The target is a cytosolic fatty-acid binding protein domain-containing protein from Mytilus.

Target sequence: MAQFVGKWKTINSTRKNYEEYCSSSGIPKDLIDKYRDVVTVMDMKQDGDKWLITYDTGLGPPKSFTFILGQELVTKDFEGKGVKATATLSEDGIWTDKTSHEIMGYKETITTKRVEGNKMIASTTCGGVTMTYELEKQ

Starting nanobody, numbered sequentially: EVQLVESGGGLVQPGRSLTLSCAASGFTASSYYTGWYRQAPGKQRELVAAIEGSRITYADSVKGRFTISRDNAKNSIYLQMNSLRPEDTALYYCAAFYYSFLINGSYWGQGTQVTVSS

A model of the two together, with the target as the first chain:
């Protein structure tokens, strides 16, 4: 859906449950504190039925995921590590994706996204812990 | 298979030096936030030193005494510990953190013991 296409910047003040989400994933307190203010740019691009989502924190190389809507894609990242990715887009305009990485033991992360004007409302769940947040279109 | 294997720990007298090594396999260490953490008995695990790209961070308690470095050809991370004190006694862990969106994953080695005692 064209409404998702573009660059989106996280609005860190809108995050809910950030610390619990990070700690449940084994992230130590110093990193939770250090990255509280890091802004992530999410770039969503569409090429036919393929979507490329790239996350850039500015602290390291950007990370990318490829989706084909309605289809589980089993692939490898740039270092040859396994990636499983599935995404759907409902008629109501709700994007849902599920990703899992070999380097995380294939632990599943589920994210929902909805666009409202120049804002995106998002929710990410991993290990039963959910963080919610908003992004603004750039 | 992702592995982080620490080595170089031991028993040393105060004022002496040790070098810890962390051999990473199954991923490219320079592409991740990597570093050293330590945990003394009865205390929480704390950051010692970390490296991401060209950025290096040290805990205040070790600044000027410890140096972190990375050898990309060997896919290894090192901690040079000089002027060791009894308070540096701890189990030292090598760690790497994956984040694509927010920080959402960690790998930890099994640890190497450092004991500083007379």
């Amino acid at each position: 859906m064209a409404q998702f296409v573009g660059k989106w910047k996280t609005i860190n003040s809108t995050r809910k449950n950030y610390e619990e989400y990070c700690s449940s994933s084994g992230i130590p307190k110093d990193l939770i504190d250090k990255y509280r203010d890091v802004v992530t740019v999410m770039d969503m691009k569409q090429d036919g039925d393929k979507w490329l989502i790239t996350y850039d924190t500015g602290l390291g190389p950007p990370k990318s995921f490829t989706f084909i809507l309605g289809q589980e894609l089993v692939t490898k990242d740039f270092e040859g590590k396994g990636v499983k990715a599935t995404a759907t887009l409902s008629e109501d305009g709700i994007w849902t994706d599920k990703t899992s990485h070999e380097i995380m033991g294939y632990k599943e992360t589920i994210t929902t996204k909805r666009v409202e004007g120049n804002k995106m409302i998002a929710s990410t769940t991993c290990g039963g812990v959910t963080m919610t947040y908003e992004l603004e279109k750039q | 298979e992702v592995q982080l294997v620490e080595s170089g720990g031991g028993l040393v007298q105060p004022g002496r030096s040790l070098t810890l090594s962390c051999a990473a396999s199954g991923f490219t260490a320079s592409s991740y936030y990597t570093g050293w953490y330590r945990q003394a008995p009865g205390k929480q695990r704390e950051l010692v030193a970390a490296i991401e790209g060209s950025r290096i961070t040290y805990a205040d308690s070790v600044k000027g005494r410890f140096t972190i470095s990375r050898d990309n050809a060997k896919n290894s991370i090192y901690l040079q510990m000089n002027s060791l004190r009894p308070e540096d006694t701890a189990l030292y862990y090598c760690a790497a953190f994956y984040y694509s969106f927010l920080i959402n994953g960690s790998y930890w080695g099994q640890g190497t013991q450092v004991t500083v005692s007379s």

All structures and outcomes described here are computed predictions, untested by experiment.

## R55D and N104M

The first mutant combines R55D in CDR2 with N104M in CDR3. It is predicted to stabilize the complex greatly and becomes the current lead. Whereas the starting nanobody cannot be placed reliably on the target, the mutant rests its M104 against target Y21, C22 and I27, a largely nonpolar patch suited to methionine. Binder D55 makes no lasting contact. The methionine offers the more visible explanation, but either mutation could contribute.

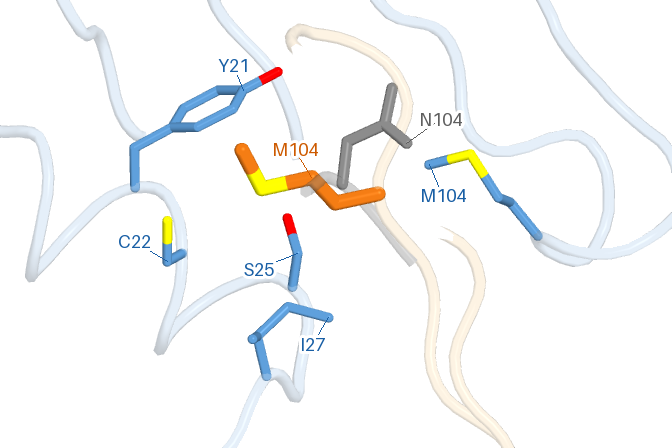
Binder N104M beside target Y21, C22 and I27, with the old side chain gray, the new one orange and target residues blue. Each close-up shows one of several predicted models, with close polar atoms joined by dashes; some don't hold up in repeat predictions, and the text doesn't count them.

## Y98F

Y98F, in CDR3, lowers predicted affinity and is set aside. Either ring lies against target I103, while elsewhere binder L102 loses touch with target T124. The deleted hydroxyl has no evident partner on the target, so the local contacts do not explain the loss.

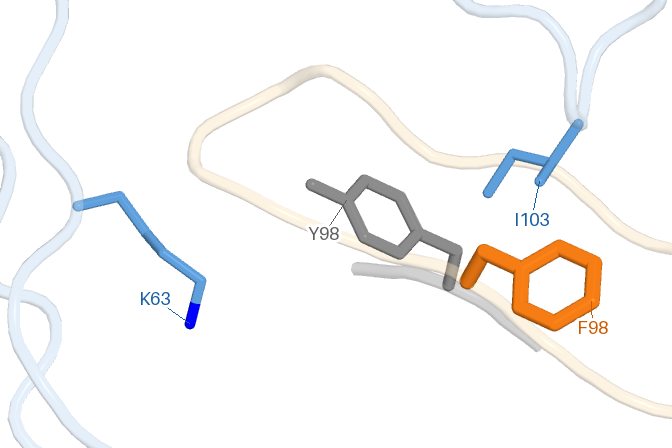
Binder Y98F with target K63 and I103.

## Y32E

The CDR1 mutant Y32E is expected to be a weaker binder than the current lead. Tyrosine covers target E79 and I103; glutamate gives up that packing and brings a negative charge close to E79. Lost surface and repulsion probably both count, and the tyrosine stays.

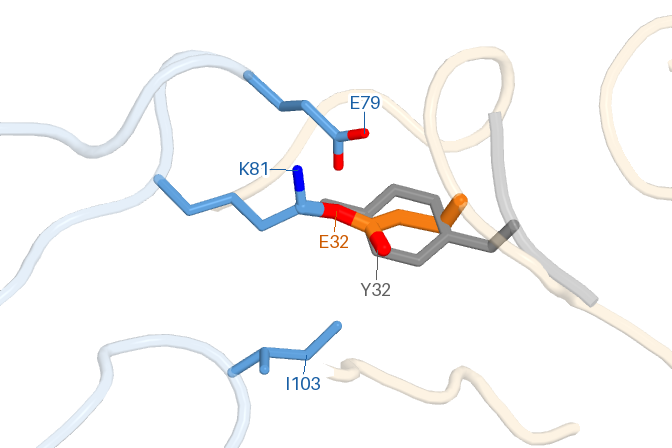
Binder Y32E with target E79, K81 and I103.

## T28N, F101S and S106H

Together, T28N in CDR1 and F101S and S106H in CDR3 bring a large predicted loss, and none is kept. Binder F101 spans target T10, T40, Y55 and Y133, of which serine reaches only T40. Binder S106 hydrogen-bonds to the backbone of target S25 and G26; histidine keeps only the S25 bond and leans on target I27. Binder residue 28 grazes target E79 in either form. The nanobody also shifts, and its L102 leaves target T124. Removing the phenyl ring is a plausible cause, though not an isolated one.

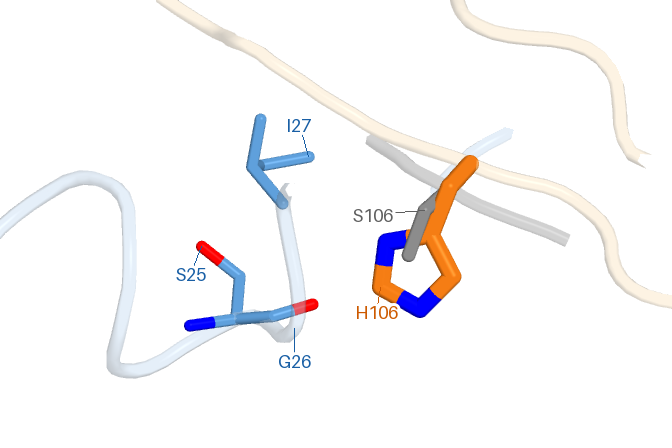
Binder S106H with target S25, G26 and I27.

## S106R

S106R is predicted to destabilize the complex and is dropped. Arginine still touches target G26 but lacks serine's hydrogen bonds to the S25 and G26 backbone. Binder Y98 gains target F78, yet both it and binder Y32 lose target I103, and the backbone of binder L102 releases target Y21. A small hydroxyl side chain seems to fit this stretch of main chain better than a long, charged one.

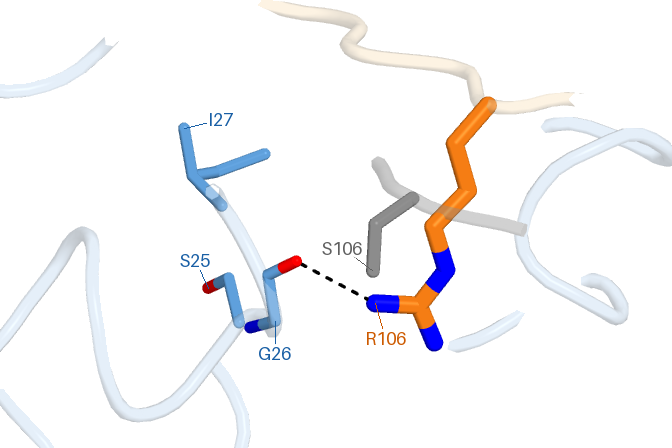
Binder S106R with target S25, G26 and I27.

## I103Y

With I103Y in the binder's CDR3, predicted affinity is higher, and this mutant becomes the current lead. Isoleucine contacts target M104 and T109. Tyrosine keeps T109 and exchanges the methionine for target Y55 and F65. The gain may come from a longer side chain reaching these aromatic residues on the target's strands.

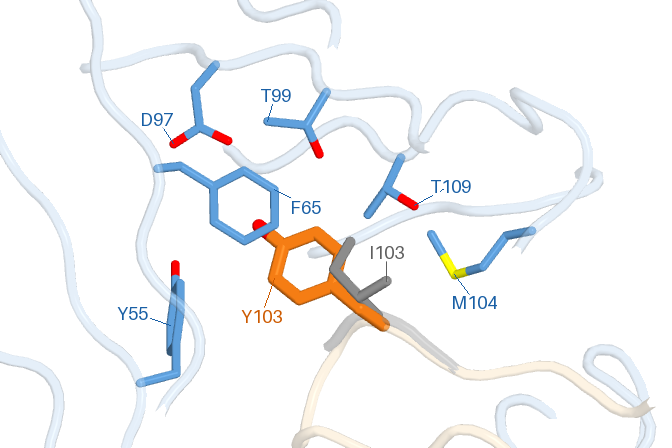
Binder I103Y with target Y55, F65, M104 and T109.

## G26Q

G26Q in CDR1 makes the nanobody less likely to bind, by the model, so glycine is retained. The backbone hydrogen bond to target K81 survives, and binder Y32 even gains a bond to target E79. These contacts do not account for the result; glycine's conformational freedom may matter to the loop.

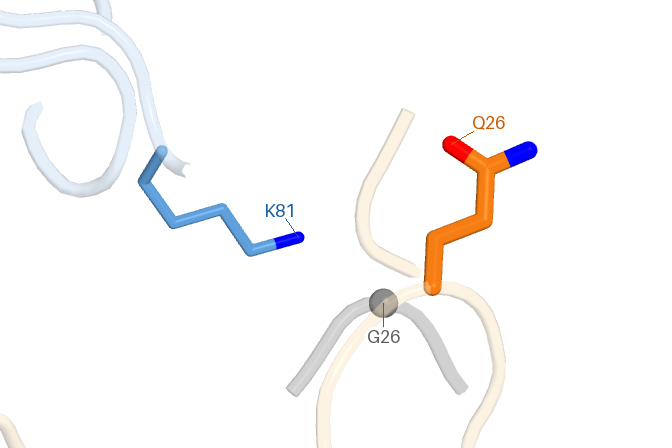
Binder G26Q with target K81.

## T28E

Predicted affinity falls sharply with the CDR1 mutation T28E, which is discarded. Threonine only brushes target E79, and glutamate finds no stable partner. Farther away, binder E52 loses its hydrogen bond to target Y35, while binder S100 and L102 part from target K63 and Y133, respectively. Repulsion from E79 could be unsettling the wider interface.

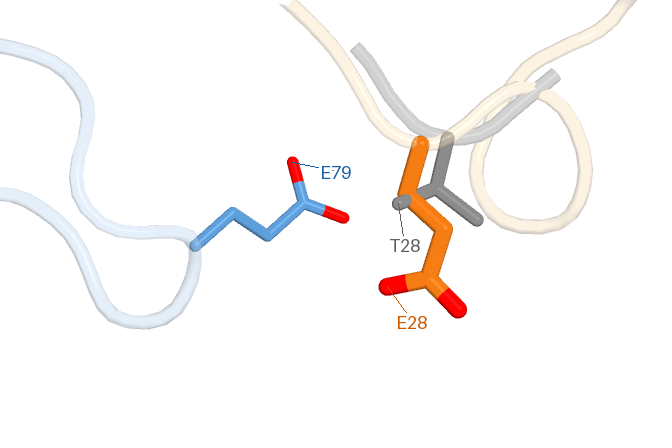
Binder T28E with target E79.

## Y99I, Y103N and Y107F

The CDR3 mutations Y99I, Y103N and Y107F yield a predicted gain, and all pass into the current lead. At binder position 99, tyrosine contacts target Y35 and L59, whereas isoleucine fits among target I27, L31 and Y35, a hydrophobic setting for a branched chain. Binder N103 trades aromatic packing for hydrogen bonds to target T99 and T109. Binder F107 stays against target I103 but forfeits tyrosine's bonds to the backbone of target I103 and M104.

Elsewhere, binder V2 reaches target I103, and binder T28 and S106 gain hydrogen bonds to target E79 and the S25 backbone, respectively. Binder E52 loses its bond to target Y35. The net benefit cannot be assigned to any one mutation.

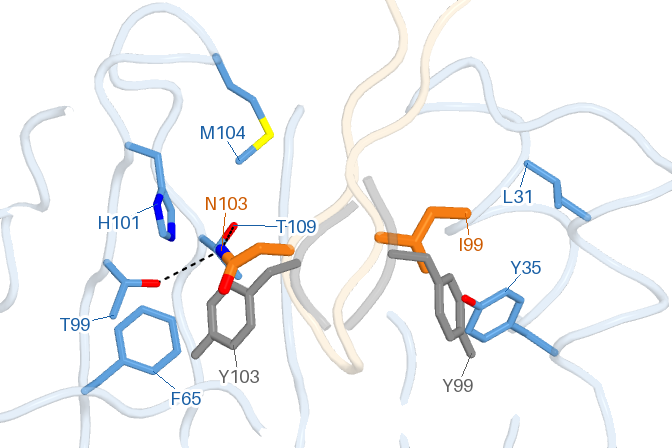
Binder Y103N and Y99I with target L31, Y35, T99 and T109.

## D55R, I99Y and N103Y

Restoring earlier residues through D55R, I99Y and N103Y is expected to give a weaker binder, and the current lead stands. Binder R55 sits near the positive charge of target K34, which suggests why aspartate could be useful there without making contact. Binder Y99 returns to target Y35 and L59, leaving I27 and L31. Binder Y103 loses asparagine's hydrogen bonds and this time lies against target H101, while binder Y98 separates from target M104. Any of these changes may contribute.

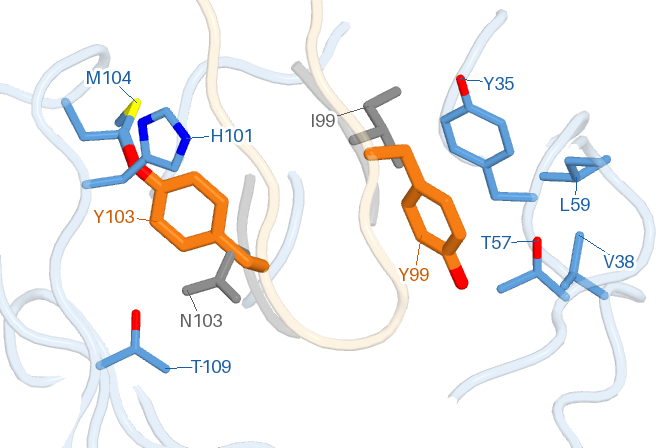
Binder N103Y and I99Y with target Y35, L59, H101 and T109.

## S54G and M104D

Pairing S54G in CDR2 with M104D in CDR3 is predicted to destabilize the complex, and neither is adopted. Binder residue 54 has no persistent contact before or after. At binder position 104, aspartate retains target I27 but loses Y21 and C22. A short, charged group in this nonpolar patch is the likelier culprit, although an effect of the glycine cannot be excluded.

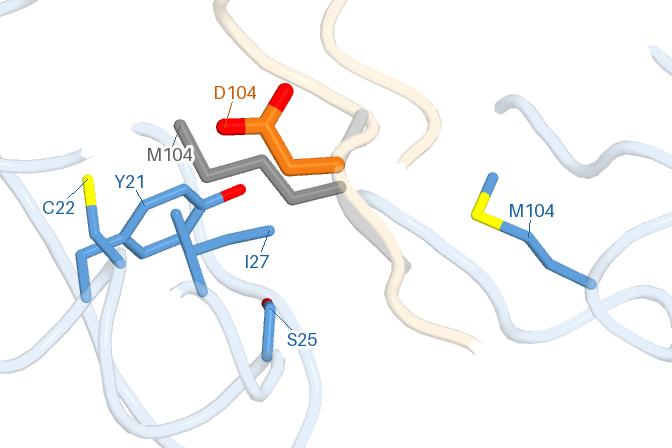
Binder M104D with target Y21, C22 and I27.

## T28L

T28L leaves predicted affinity essentially unchanged, and the current lead keeps threonine. Leucine preserves the backbone hydrogen bond to target E79 and replaces the side-chain bond with packing on the same residue. The hydroxyl therefore appears dispensable, consistent with charge being the difficulty in T28E.

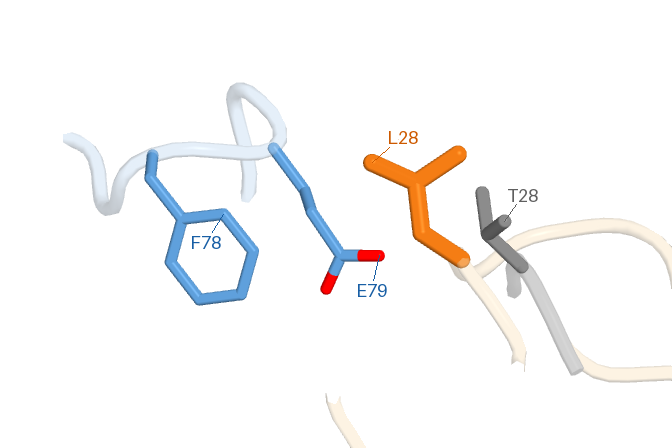
Binder T28L with target F78 and E79.

## Y33K and F97L

A mutant carrying Y33K in CDR1 and F97L in CDR3 is far less likely to bind, by the model, and is not pursued. Lysine still touches target L31 but places a positive charge beside target K34, whose salt bridge to binder E52 disappears. Leucine, like phenylalanine, contacts target P28 and L31. Binder Y98 and S100 lose target M104 and K63, respectively, and new contacts from binder L102 and W108 do not compensate. Electrostatic disruption around K34 is a reasonable reading, though the loss of either ring may also matter.

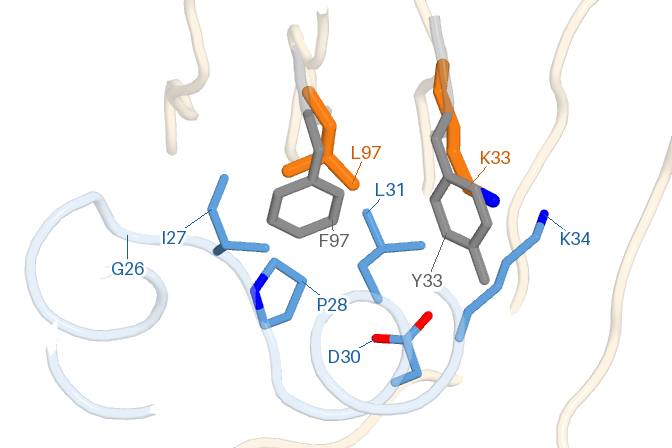
Binder F97L and Y33K with target P28, L31 and K34.

## L102E

The CDR3 mutant L102E is expected to bind about as well as the current lead, which remains in place. Glutamate keeps leucine's backbone bond to target Y21 and its packing against target Y55, T124 and Y133. It adds hydrogen bonds to target Y55, T111 and Y133 and a salt bridge to target K113; binder S31 also bonds to target E79. The cost of stripping water from a carboxylate may cancel what these interactions provide.

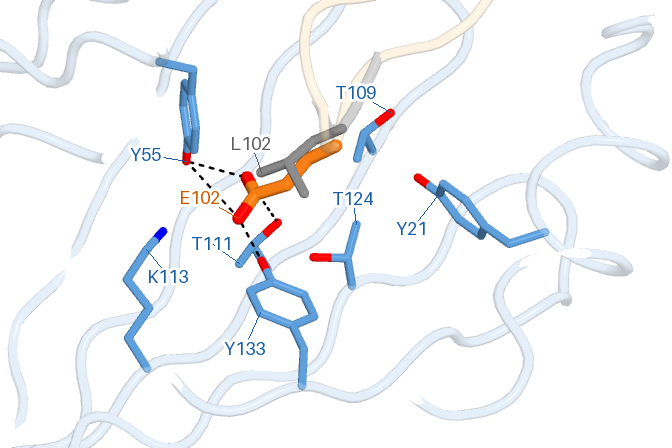
Binder L102E with target Y55, T111, K113 and Y133.

## F101P, G105A and S106F

Combining F101P, G105A and S106F in CDR3 causes a large predicted loss, and all are left behind. Proline touches target Y55 and K63 but abandons T10, T40 and Y133. Binder F106 spreads over target G26, I27, P28 and L31 without serine's hydrogen bonds, and binder A105 meets target M104, which glycine only skims. Neighboring contacts rearrange: binder F97 moves from target P28 to I27 and Y35, while binder Y98 and I99 lose target M104 and I27, respectively. Binder positions 101 and 106 again change together, so their effects remain entangled.

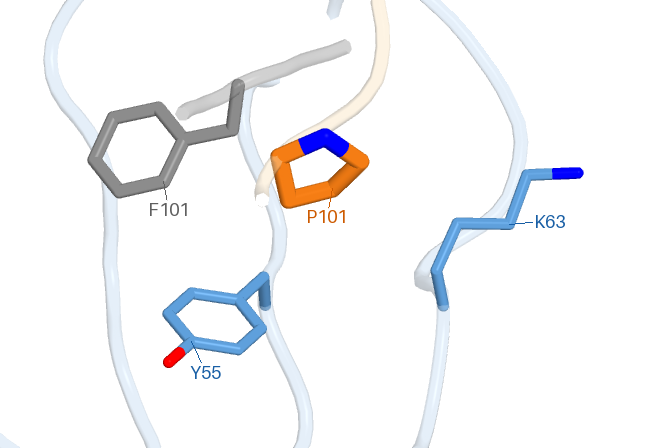
Binder F101P with target Y55 and K63, the old binder superimposed on the new pose.

## G105Q

G105Q is predicted to stabilize the complex and joins the current lead. Glycine makes only glancing contact with target S25, I27 and M104, whereas glutamine settles against that methionine. Binder N103 also reaches target M104, and binder S106 adds a main-chain hydrogen bond to the backbone of target S25. This closer fit apparently outweighs the loss of binder V2's contact with target I103 and binder N103's bond to target T99.

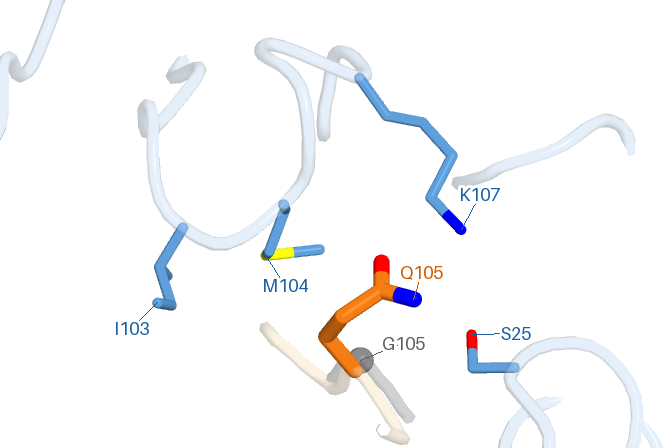
Binder G105Q with target S25, I103, M104 and K107.

## S100T

S100T in CDR3 has no appreciable effect on predicted affinity, so serine stays. Threonine's extra methyl group turns a marginal contact with target K63 into fuller packing, which seems to add little.

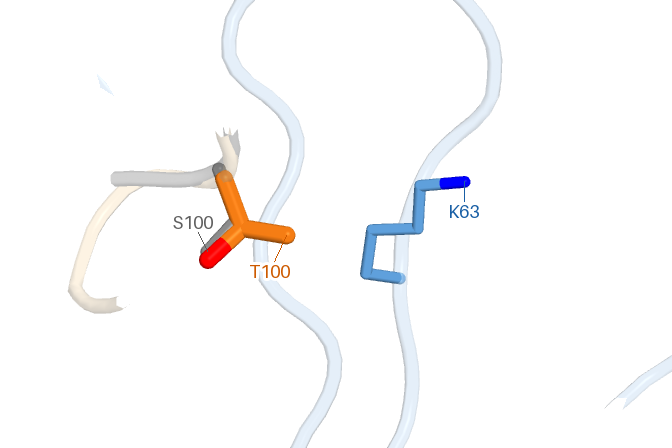
Binder S100T with target K63.

## What the predictions favor

The best design overall is the lead established by G105Q. It differs from the start by R55D, Y99I, I103N, N104M, G105Q and Y107F, has a confidently modelled interface, and is expected to be a much stronger binder.

Final sequence: EVQLVESGGGLVQPGRSLTLSCAASGFTASSYYTGWYRQAPGKQRELVAAIEGSDITYADSVKGRFTISRDNAKNSIYLQMNSLRPEDTALYYCAAFYISFLNMQSFWGQGTQVTVSS

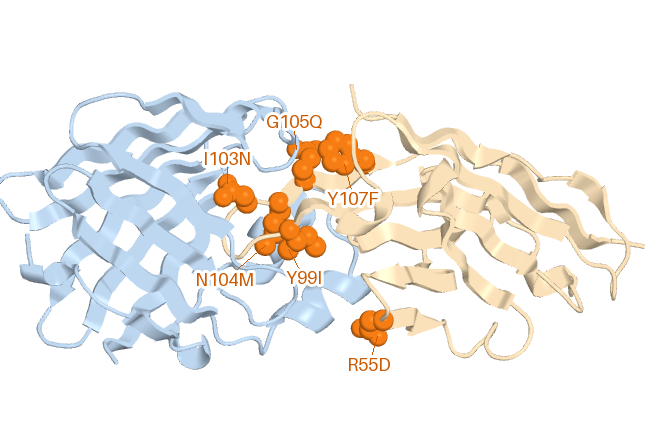
The final complex, with the target pale blue, the binder pale orange and side chains that differ from the start as orange spheres.

The predictions favor an interface carried mainly by CDR3. Hydrophobic side chains at binder positions 97, 99 and 104 cover the target's helical region around Y21, C22, I27, P28, L31 and Y35. Aromatic F101 and neighboring L102 of the binder meet the strands around target Y55 and Y133, with glutamate tolerated at 102. Binder Y98 and F107 lie against target I103, and tyrosine is preferred to phenylalanine at 98.

Among polar residues, the models favor a small hydrogen-bonding serine at binder position 106 and glutamine over glycine at 105. Binder position 103 accommodates either aromatic packing or hydrogen bonding, although asparagine is assessed only alongside other mutations. Outside CDR3, binder G26, T28 and Y32 engage target K81 or E79, while binder Y33, Y37 and E52 engage target D30, L31 or K34.

The predictions argue against acidic residues at binder positions 28 and 32, near target E79, and against a bulky replacement for binder S106. Less certainly, because the evidence comes from combined mutations, they disfavor basic residues at binder positions 33 and 55 near target K34, aspartate at binder position 104, and removal of the binder's ring at 101.